Biochemist: The target is a DNA-binding XRE family transcriptional regulator from Micrococcales.

Target sequence: MTPQDDAPTTRKPALWRELVGEQLRGRRESRDESLRSVAKRAGVSPQYLSEVERGIKEPSSEILAAIGASLDASLLDLTAGVARRLHGDAVAARRGEYRLAA

Starting minibinder: QSSSSKSAAELFIMAIDKFFEIIFAALDTSDPEERNIKLEQALKIYENLVEAYKRGDIDDDDLDEEEIEMYFKIMEMLLNLLR

Predicted starting complex, target first:
Amino acid sequence: MTPQDDAPTTRKPALWRELVGEQLRGRRESRDESLRSVAKRAGVSPQYLSEVERGIKEPSSEILAAIGASLDASLLDLTAGVARRLHGDAVAARRGEYRLAA
Amino acid sequence: QSSSSKSAAELFIMAIDKFFEIIFAALDTSDPEERNIKLEQALKIYENLVEAYKRGDIDDDDLDEEEIEMYFKIMEMLLNLLR
Repeated sequence: MTPQDDAPTTRKPALWRELVGEQLRGRRESRDESLRSVAKRAGVSPQYLSEVERGIKEPSSEILAAIGASLDASLLDLTAGVARRLHGDAVAARRGEYRLAA
Repeated sequence: QSSSSKSAAELFIMAIDKFFEIIFAALDTSDPEERNIKLEQALKIYENLVEAYKRGDIDDDDLDEEEIEMYFKIMEMLLNLLR
């Protein structure tokens, strides 16, 4: 067991990293674009982009802005996208939309 | 309980919902004066929530502390990006 693998310093503001990665992946996939294509435009490796999309890596604001720009999304667009997803889930729950089929 | 008084958790969630609705309205308007007014309203909500959190008023068994901190991060980022 290596100490770096069980260190609490890998504890994240876990939800932000994962939610913004979700936003990036969703936007890339909705545009039917490959990791390679988007990563090239953003100036990162495809592996790094994949890790960001899965919430494994938290990019700096500068890198996040570059990835977003390659998807025609500003930092504001991405952050608002996270907020809309969170707000939309709450609104849908209050209206019973998640339970209509039950 | 919502019949006589709202819990700290309910008040926190309601304030976050109002914050997001104001931010979405600020994003949708093309009027700079309306945008600034909405940003001031959103900032006030954020400041009130930060102060309530510092006082321990939001420390409620029904709320996950990690989730609360995520909401604060998102609100802070939106305010910074819209300034």

Structural biologist: All structures and outcomes here are computed predictions, untested by experiment.

Biochemist: Is the binder variant E69D+Y71R expected to keep, gain or lose binding?

Structural biologist: Likely to gain, and it becomes the template, which later mutations build on. In binder helix 3, position 69 stays off the target, while R71 meets target L86 as tyrosine did. Elsewhere, binder D28 gains a salt bridge to target R84, binder M70 reaches target A14, and binder D17 loses its hydrogen bond to target H87. The benefit may be indirect, and neither mutation can take sole credit.

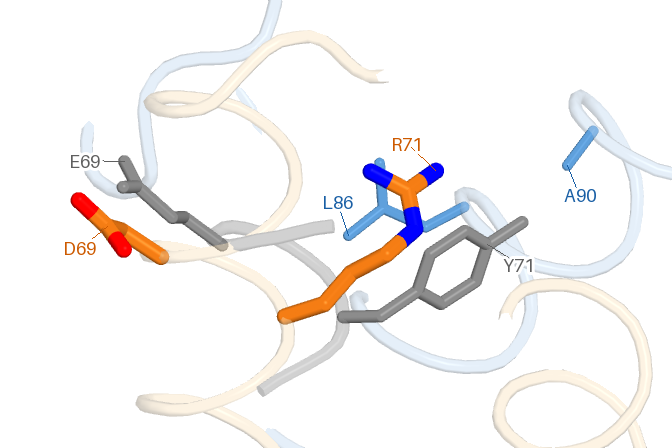
Binder Y71R+E69D, old side chains gray and new ones orange, with target L86 and A90 in blue. In every panel, a dashed line is a polar contact in that particular model; the text counts only contacts that most of the models share.

Biochemist: What's the binding verdict on E67K+L82W?

Structural biologist: Unfavorable: much weaker predicted binding. In binder helix 3, K67 picks up target P13, but position 82 loses target L76. Tryptophan may be too bulky to sit where leucine does.

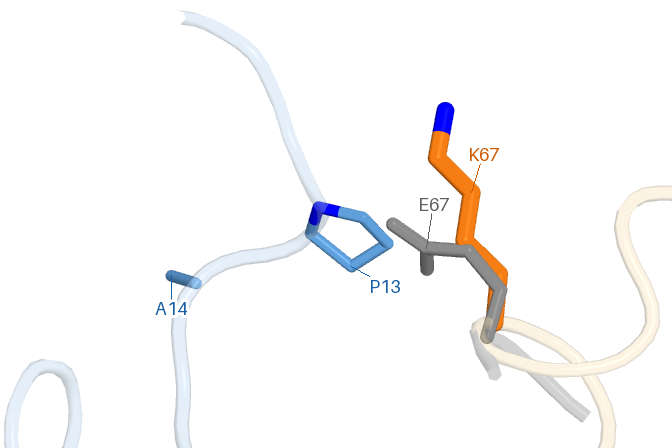
Binder E67K with target P13 and A14.

Biochemist: If the template acquires F24Y+E67D, which way would binding move?

Structural biologist: Sharply downward, most likely. The template's F24, in helix 1, rests against target A83, R84 and H87, while its E67 has no lasting partner. The variant cannot be placed reliably, so its contacts offer no explanation.

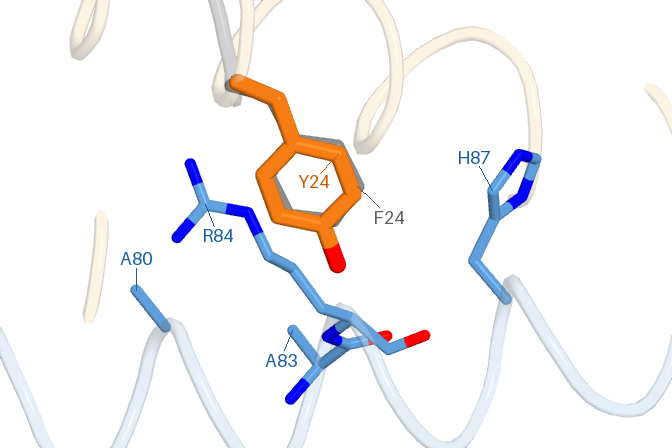
Binder F24Y with target A80, A83, R84 and H87.

Biochemist: Should E21L+F24Y keep, gain or lose binding?

Structural biologist: Likely to lose a great deal. Binder L21 leans on target H87, which glutamate only grazed. Binder Y24 hydrogen-bonds to the backbone of target A83 and R84 but stops packing against A83. Those bonds may not repay the cost of stripping water from a hydroxyl.

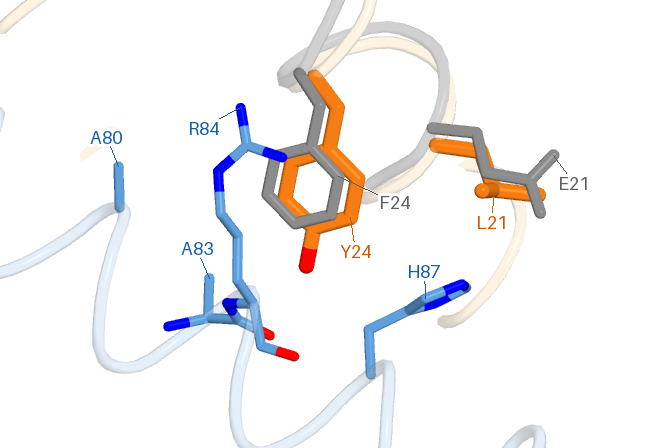
Binder E21L+F24Y with target A80, A83, R84 and H87.

Biochemist: What's the verdict on I13V+L27F?

Structural biologist: Unfavorable: binding is modelled as far weaker. In binder helix 1, the shorter V13 nearly loses isoleucine's contact with target R94, while F27 keeps target L76 and adds A80. Either lost reach or a crowding ring could be responsible.

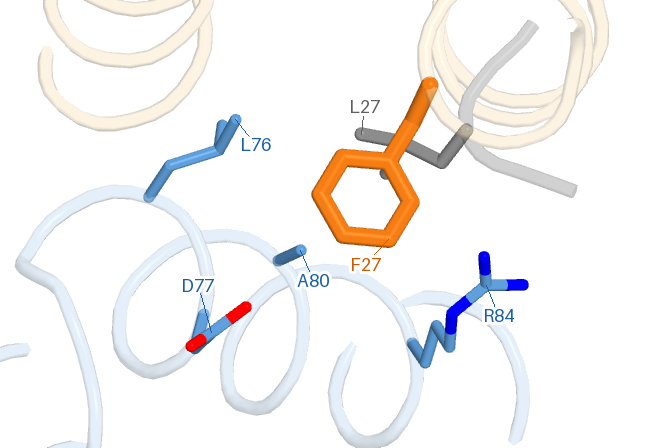
Binder L27F with target L76, D77, A80 and R84.

Biochemist: Where would F24S+E67K take binding?

Structural biologist: Far downward, most likely. No dependable arrangement of the complex emerges. Serine is presumably too small and polar to replace the ring against target A83, R84 and H87, though its effect isn't isolated.

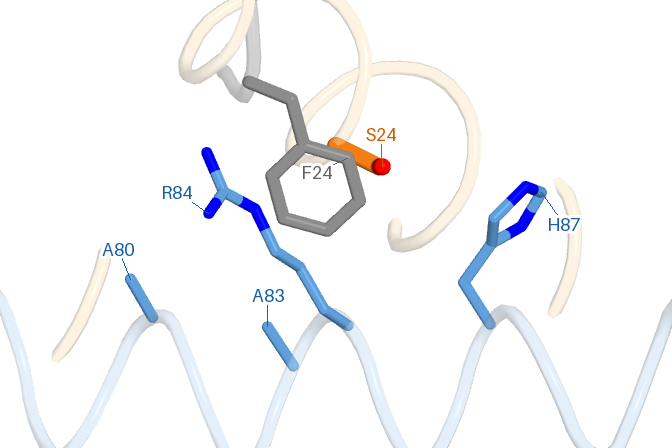
Binder F24S with target A80, A83, R84 and H87.

Biochemist: Do you expect D17S+E66L to keep, gain or lose binding?

Structural biologist: Likely to lose. In helix 1, binder D17 touches target H87 and forms a salt bridge with R94, whereas neutral serine only brushes them. Binder L66 newly reaches target P13, apparently too little to offset the missing charge pair.

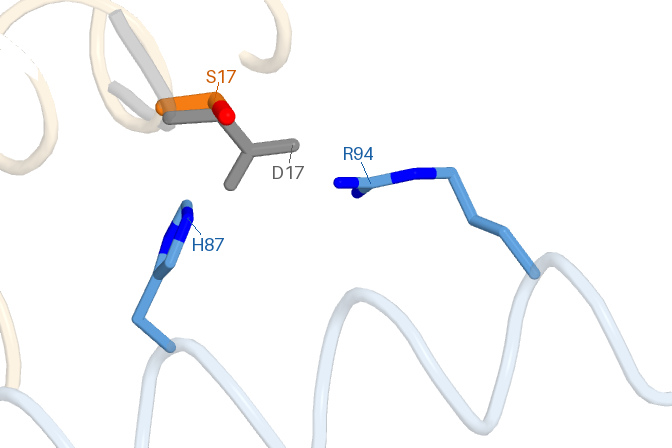
Binder D17S with target H87 and R94.

Biochemist: And the verdict on L81A+L82F?

Structural biologist: Unfavorable: much weaker computed binding. The binder's L81 lies against target L75 and L76, but alanine reaches only L76. Binder F82 retains target L76, and binder M70 loses target A14. Thinner cover over the target's leucines is a plausible cause.

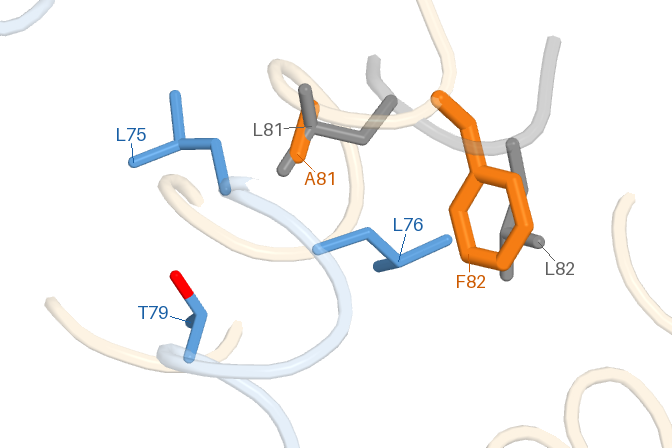
Binder L81A+L82F with target L75, L76 and T79.

Biochemist: With F24Y+D64A, which direction would binding go?

Structural biologist: Steeply downward, most likely. Binder D64 sits in a loop without a stable target contact, and the variant's placement is too uncertain to interpret. Suspicion falls on F24Y, which has now fared badly beside three different mutations.

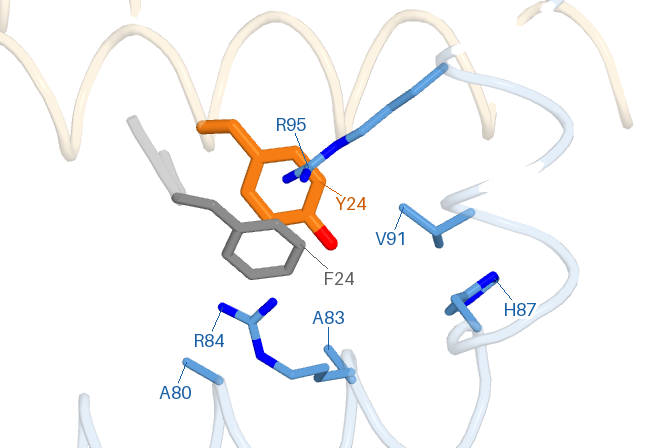
Binder F24Y with target A80, A83, R84, H87, V91 and R95.

Biochemist: Is K18R+M70L expected to keep, gain or lose binding?

Structural biologist: Likely to gain, so both mutations join the template. Binder position 18, in helix 1, remains off the interface. In helix 3, M70 touched target A14, L15, L19 and L86, while L70 settles against target W16 and L86. The less flexible leucine may fit that hydrophobic surface better, although K18R could also contribute.

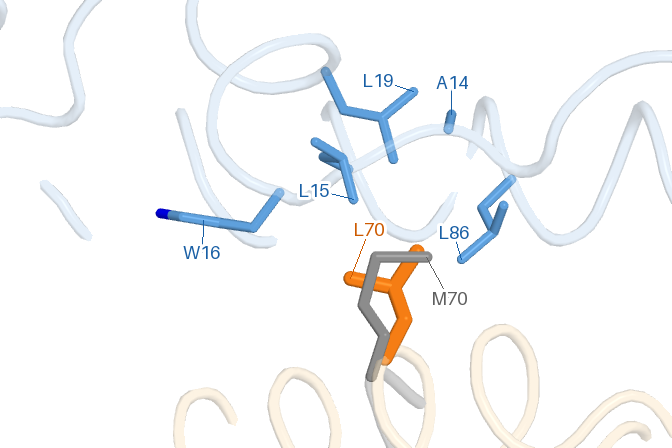
Binder M70L with target A14, L15, W16, L19 and L86.

Biochemist: What's the binding verdict on E10A+M77L?

Structural biologist: Indifferent: no real predicted change, so the template stands. Binder position 10 engages nothing on the target either way, and L77 meets target W16 and T79 just as methionine does. Either hydrophobic side chain seems adequate.

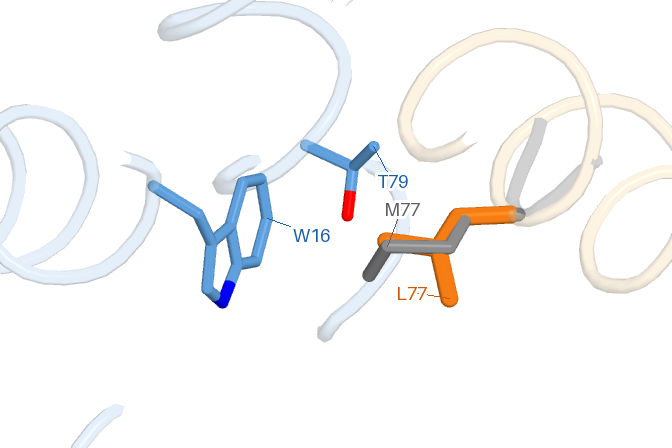
Binder M77L with target W16 and T79.

Biochemist: Suppose the template takes F24D+L70V. Where does binding move?

Structural biologist: Far downward, most likely. Binder D24 forms a salt bridge with target R84 but gives up the ring's packing. Binder V70 only skims target A14, W16, L19 and L86. Both sites lose hydrophobic contact, which a charge pair apparently cannot replace.

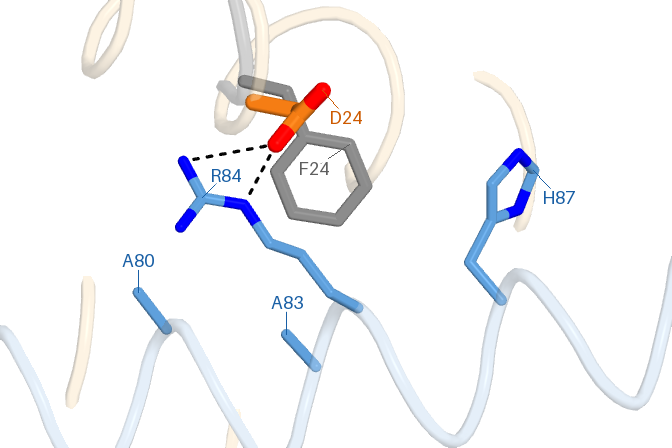
Binder F24D with target A80, A83, R84 and H87.

Biochemist: Would L81F+L82N keep, gain or lose binding?

Structural biologist: Likely to lose. Binder F81 keeps target L75 and L76 and adds T79, and binder N82 still meets target L76, so the contacts don't explain the drop. Polar asparagine may be a poor neighbor for leucine.

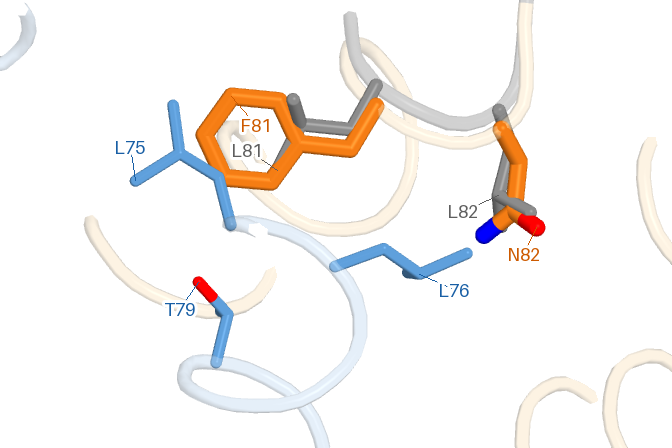
Binder L81F+L82N with target L75, L76 and T79.

Biochemist: Your verdict on E21I+F24M?

Structural biologist: Unfavorable: weaker predicted binding. Binder I21 retains target H87, while binder M24 holds target R84 and H87 but misses A83. Binder I13, D28 and L78 also lose target R94, R84 and A80, respectively. The flat ring may help seat both helices in a way methionine cannot.

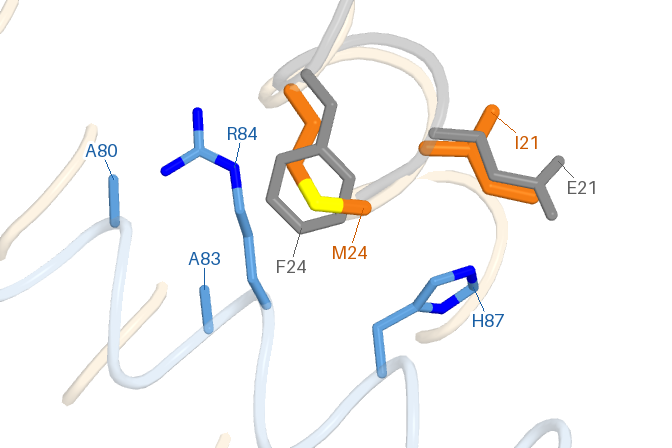
Binder E21I+F24M with target A80, A83, R84 and H87.

Biochemist: Which way would E21Q+F24Y send binding?

Structural biologist: Sharply downward, most likely. Binder Y24 again hydrogen-bonds to the backbone of target A83 and R84, now packing only against R84. Binder Q21 leaves target H87, binder D17 loses target H87 and R94, and binder I13 loses R94 too. Accommodating the hydroxyl may displace helix 1.

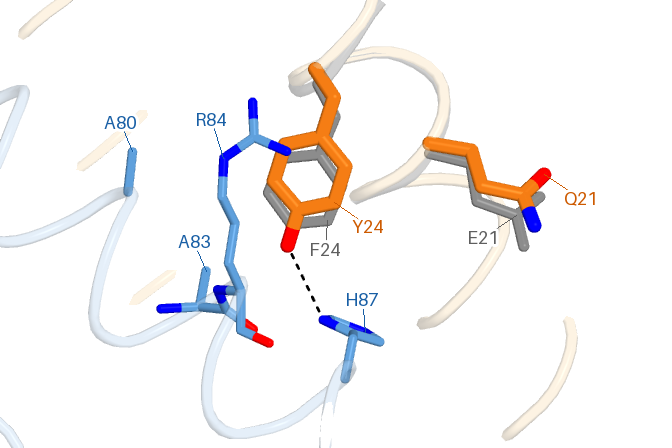
Binder E21Q+F24Y with target A80, A83, R84 and H87.

Biochemist: Should L78F+L81S keep, gain or lose binding?

Structural biologist: Likely to lose heavily. In helix 3, binder F78 adds target L76 and A83 to leucine's partners, T79 and A80. But binder S81 loses target L75 and hardly reaches L76, and binder I74 loses target A83. The ring may crowd its neighbor while serine leaves the target's leucines uncovered.

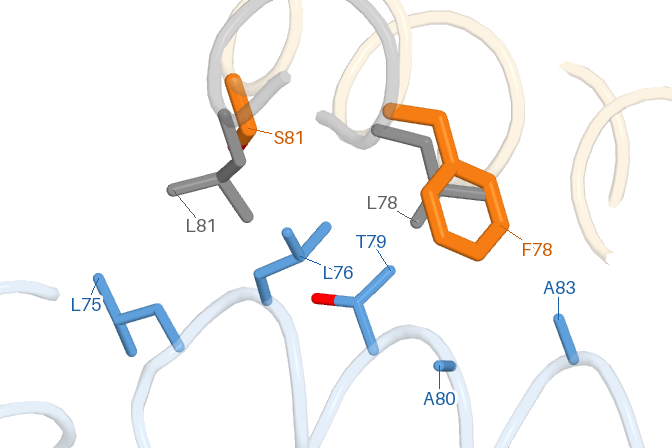
Binder L78F+L81S with target L75, L76, T79, A80 and A83.

Biochemist: What's the verdict on L27E+E67L?

Structural biologist: Unfavorable: weaker modelled binding. Binder E27 trades packing against target L76 for a salt bridge with R84, but lies near target D77, where like charges probably repel. Binder position 67 gives up target P13, which it touches in this template, and just grazes L86. Binder L81 gains target T79, while binder E21 loses target H87.

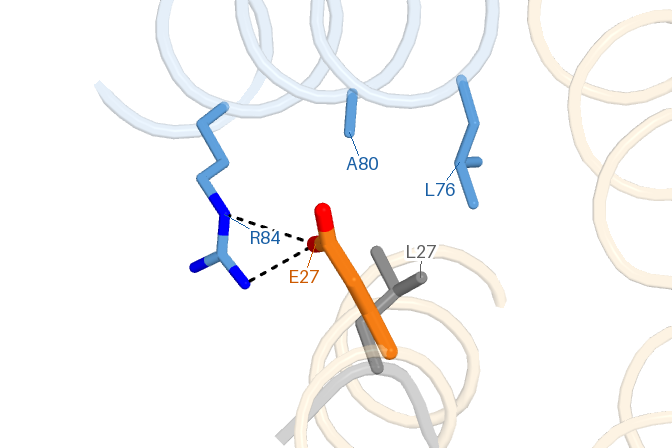
Binder L27E with target L76, A80 and R84.

Biochemist: If the template acquires D28G+L81V, where would binding go?

Structural biologist: Far downward, most likely. Binder position 28 loses its salt bridge to target R84, and glycine may also loosen helix 1. Binder V81 still reaches target L75 and L76, though valine suits helices less than leucine and could share the blame. Binder L70 gains target L19, and binder M77 loses target T79.

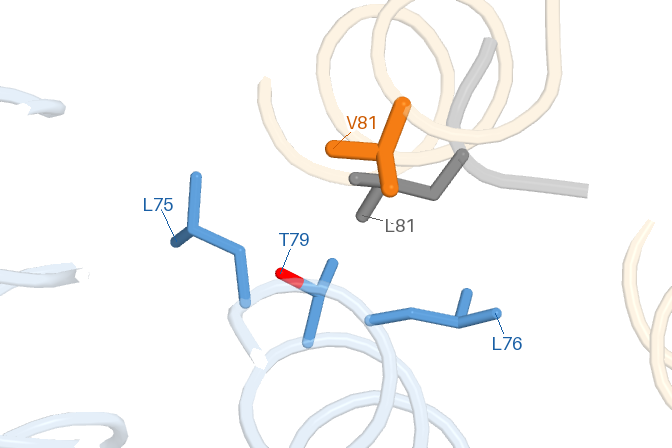
Binder L81V with target L75, L76 and T79.

Biochemist: Which design comes out best overall?

Structural biologist: The one carrying K18R+E69D+M70L+Y71R. It is predicted to bind far better than the start, with a confidently modelled interface.

Final sequence: QSSSSKSAAELFIMAIDRFFEIIFAALDTSDPEERNIKLEQALKIYENLVEAYKRGDIDDDDLDEEEIDLRFKIMEMLLNLLR

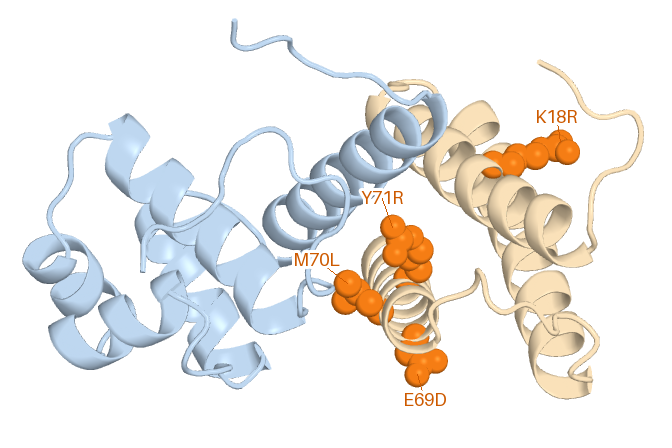
The whole final complex, target pale blue and binder pale orange, with side chains that differ from the start as orange spheres.

Biochemist: What does this target want from a binder?

Structural biologist: The predictions favor a hydrophobic face across two helices, edged with salt bridges. On binder helix 1, that means F20 and F24 against target A83 and H87, and leucine at 27 against target L76. The binder's acidic D17 and D28 pair with target R94 and R84.

On binder helix 3, they favor L70, I74 and either methionine or leucine at 77 around target W16, with binder R71 beside target L86 and binder K73 paired with target E58. Leucines at binder positions 78, 81 and 82 cover the target's L75, L76, T79 and A80.

Because the mutations come in pairs, individual preferences remain inferences. Still, the predictions argue against replacing binder F24, even with tyrosine, shrinking its L81, removing its acids at 17 and 28, or exchanging its interface leucines for aromatic or polar residues. They favor preserving close hydrophobic packing over trading it for a new hydrogen bond or salt bridge.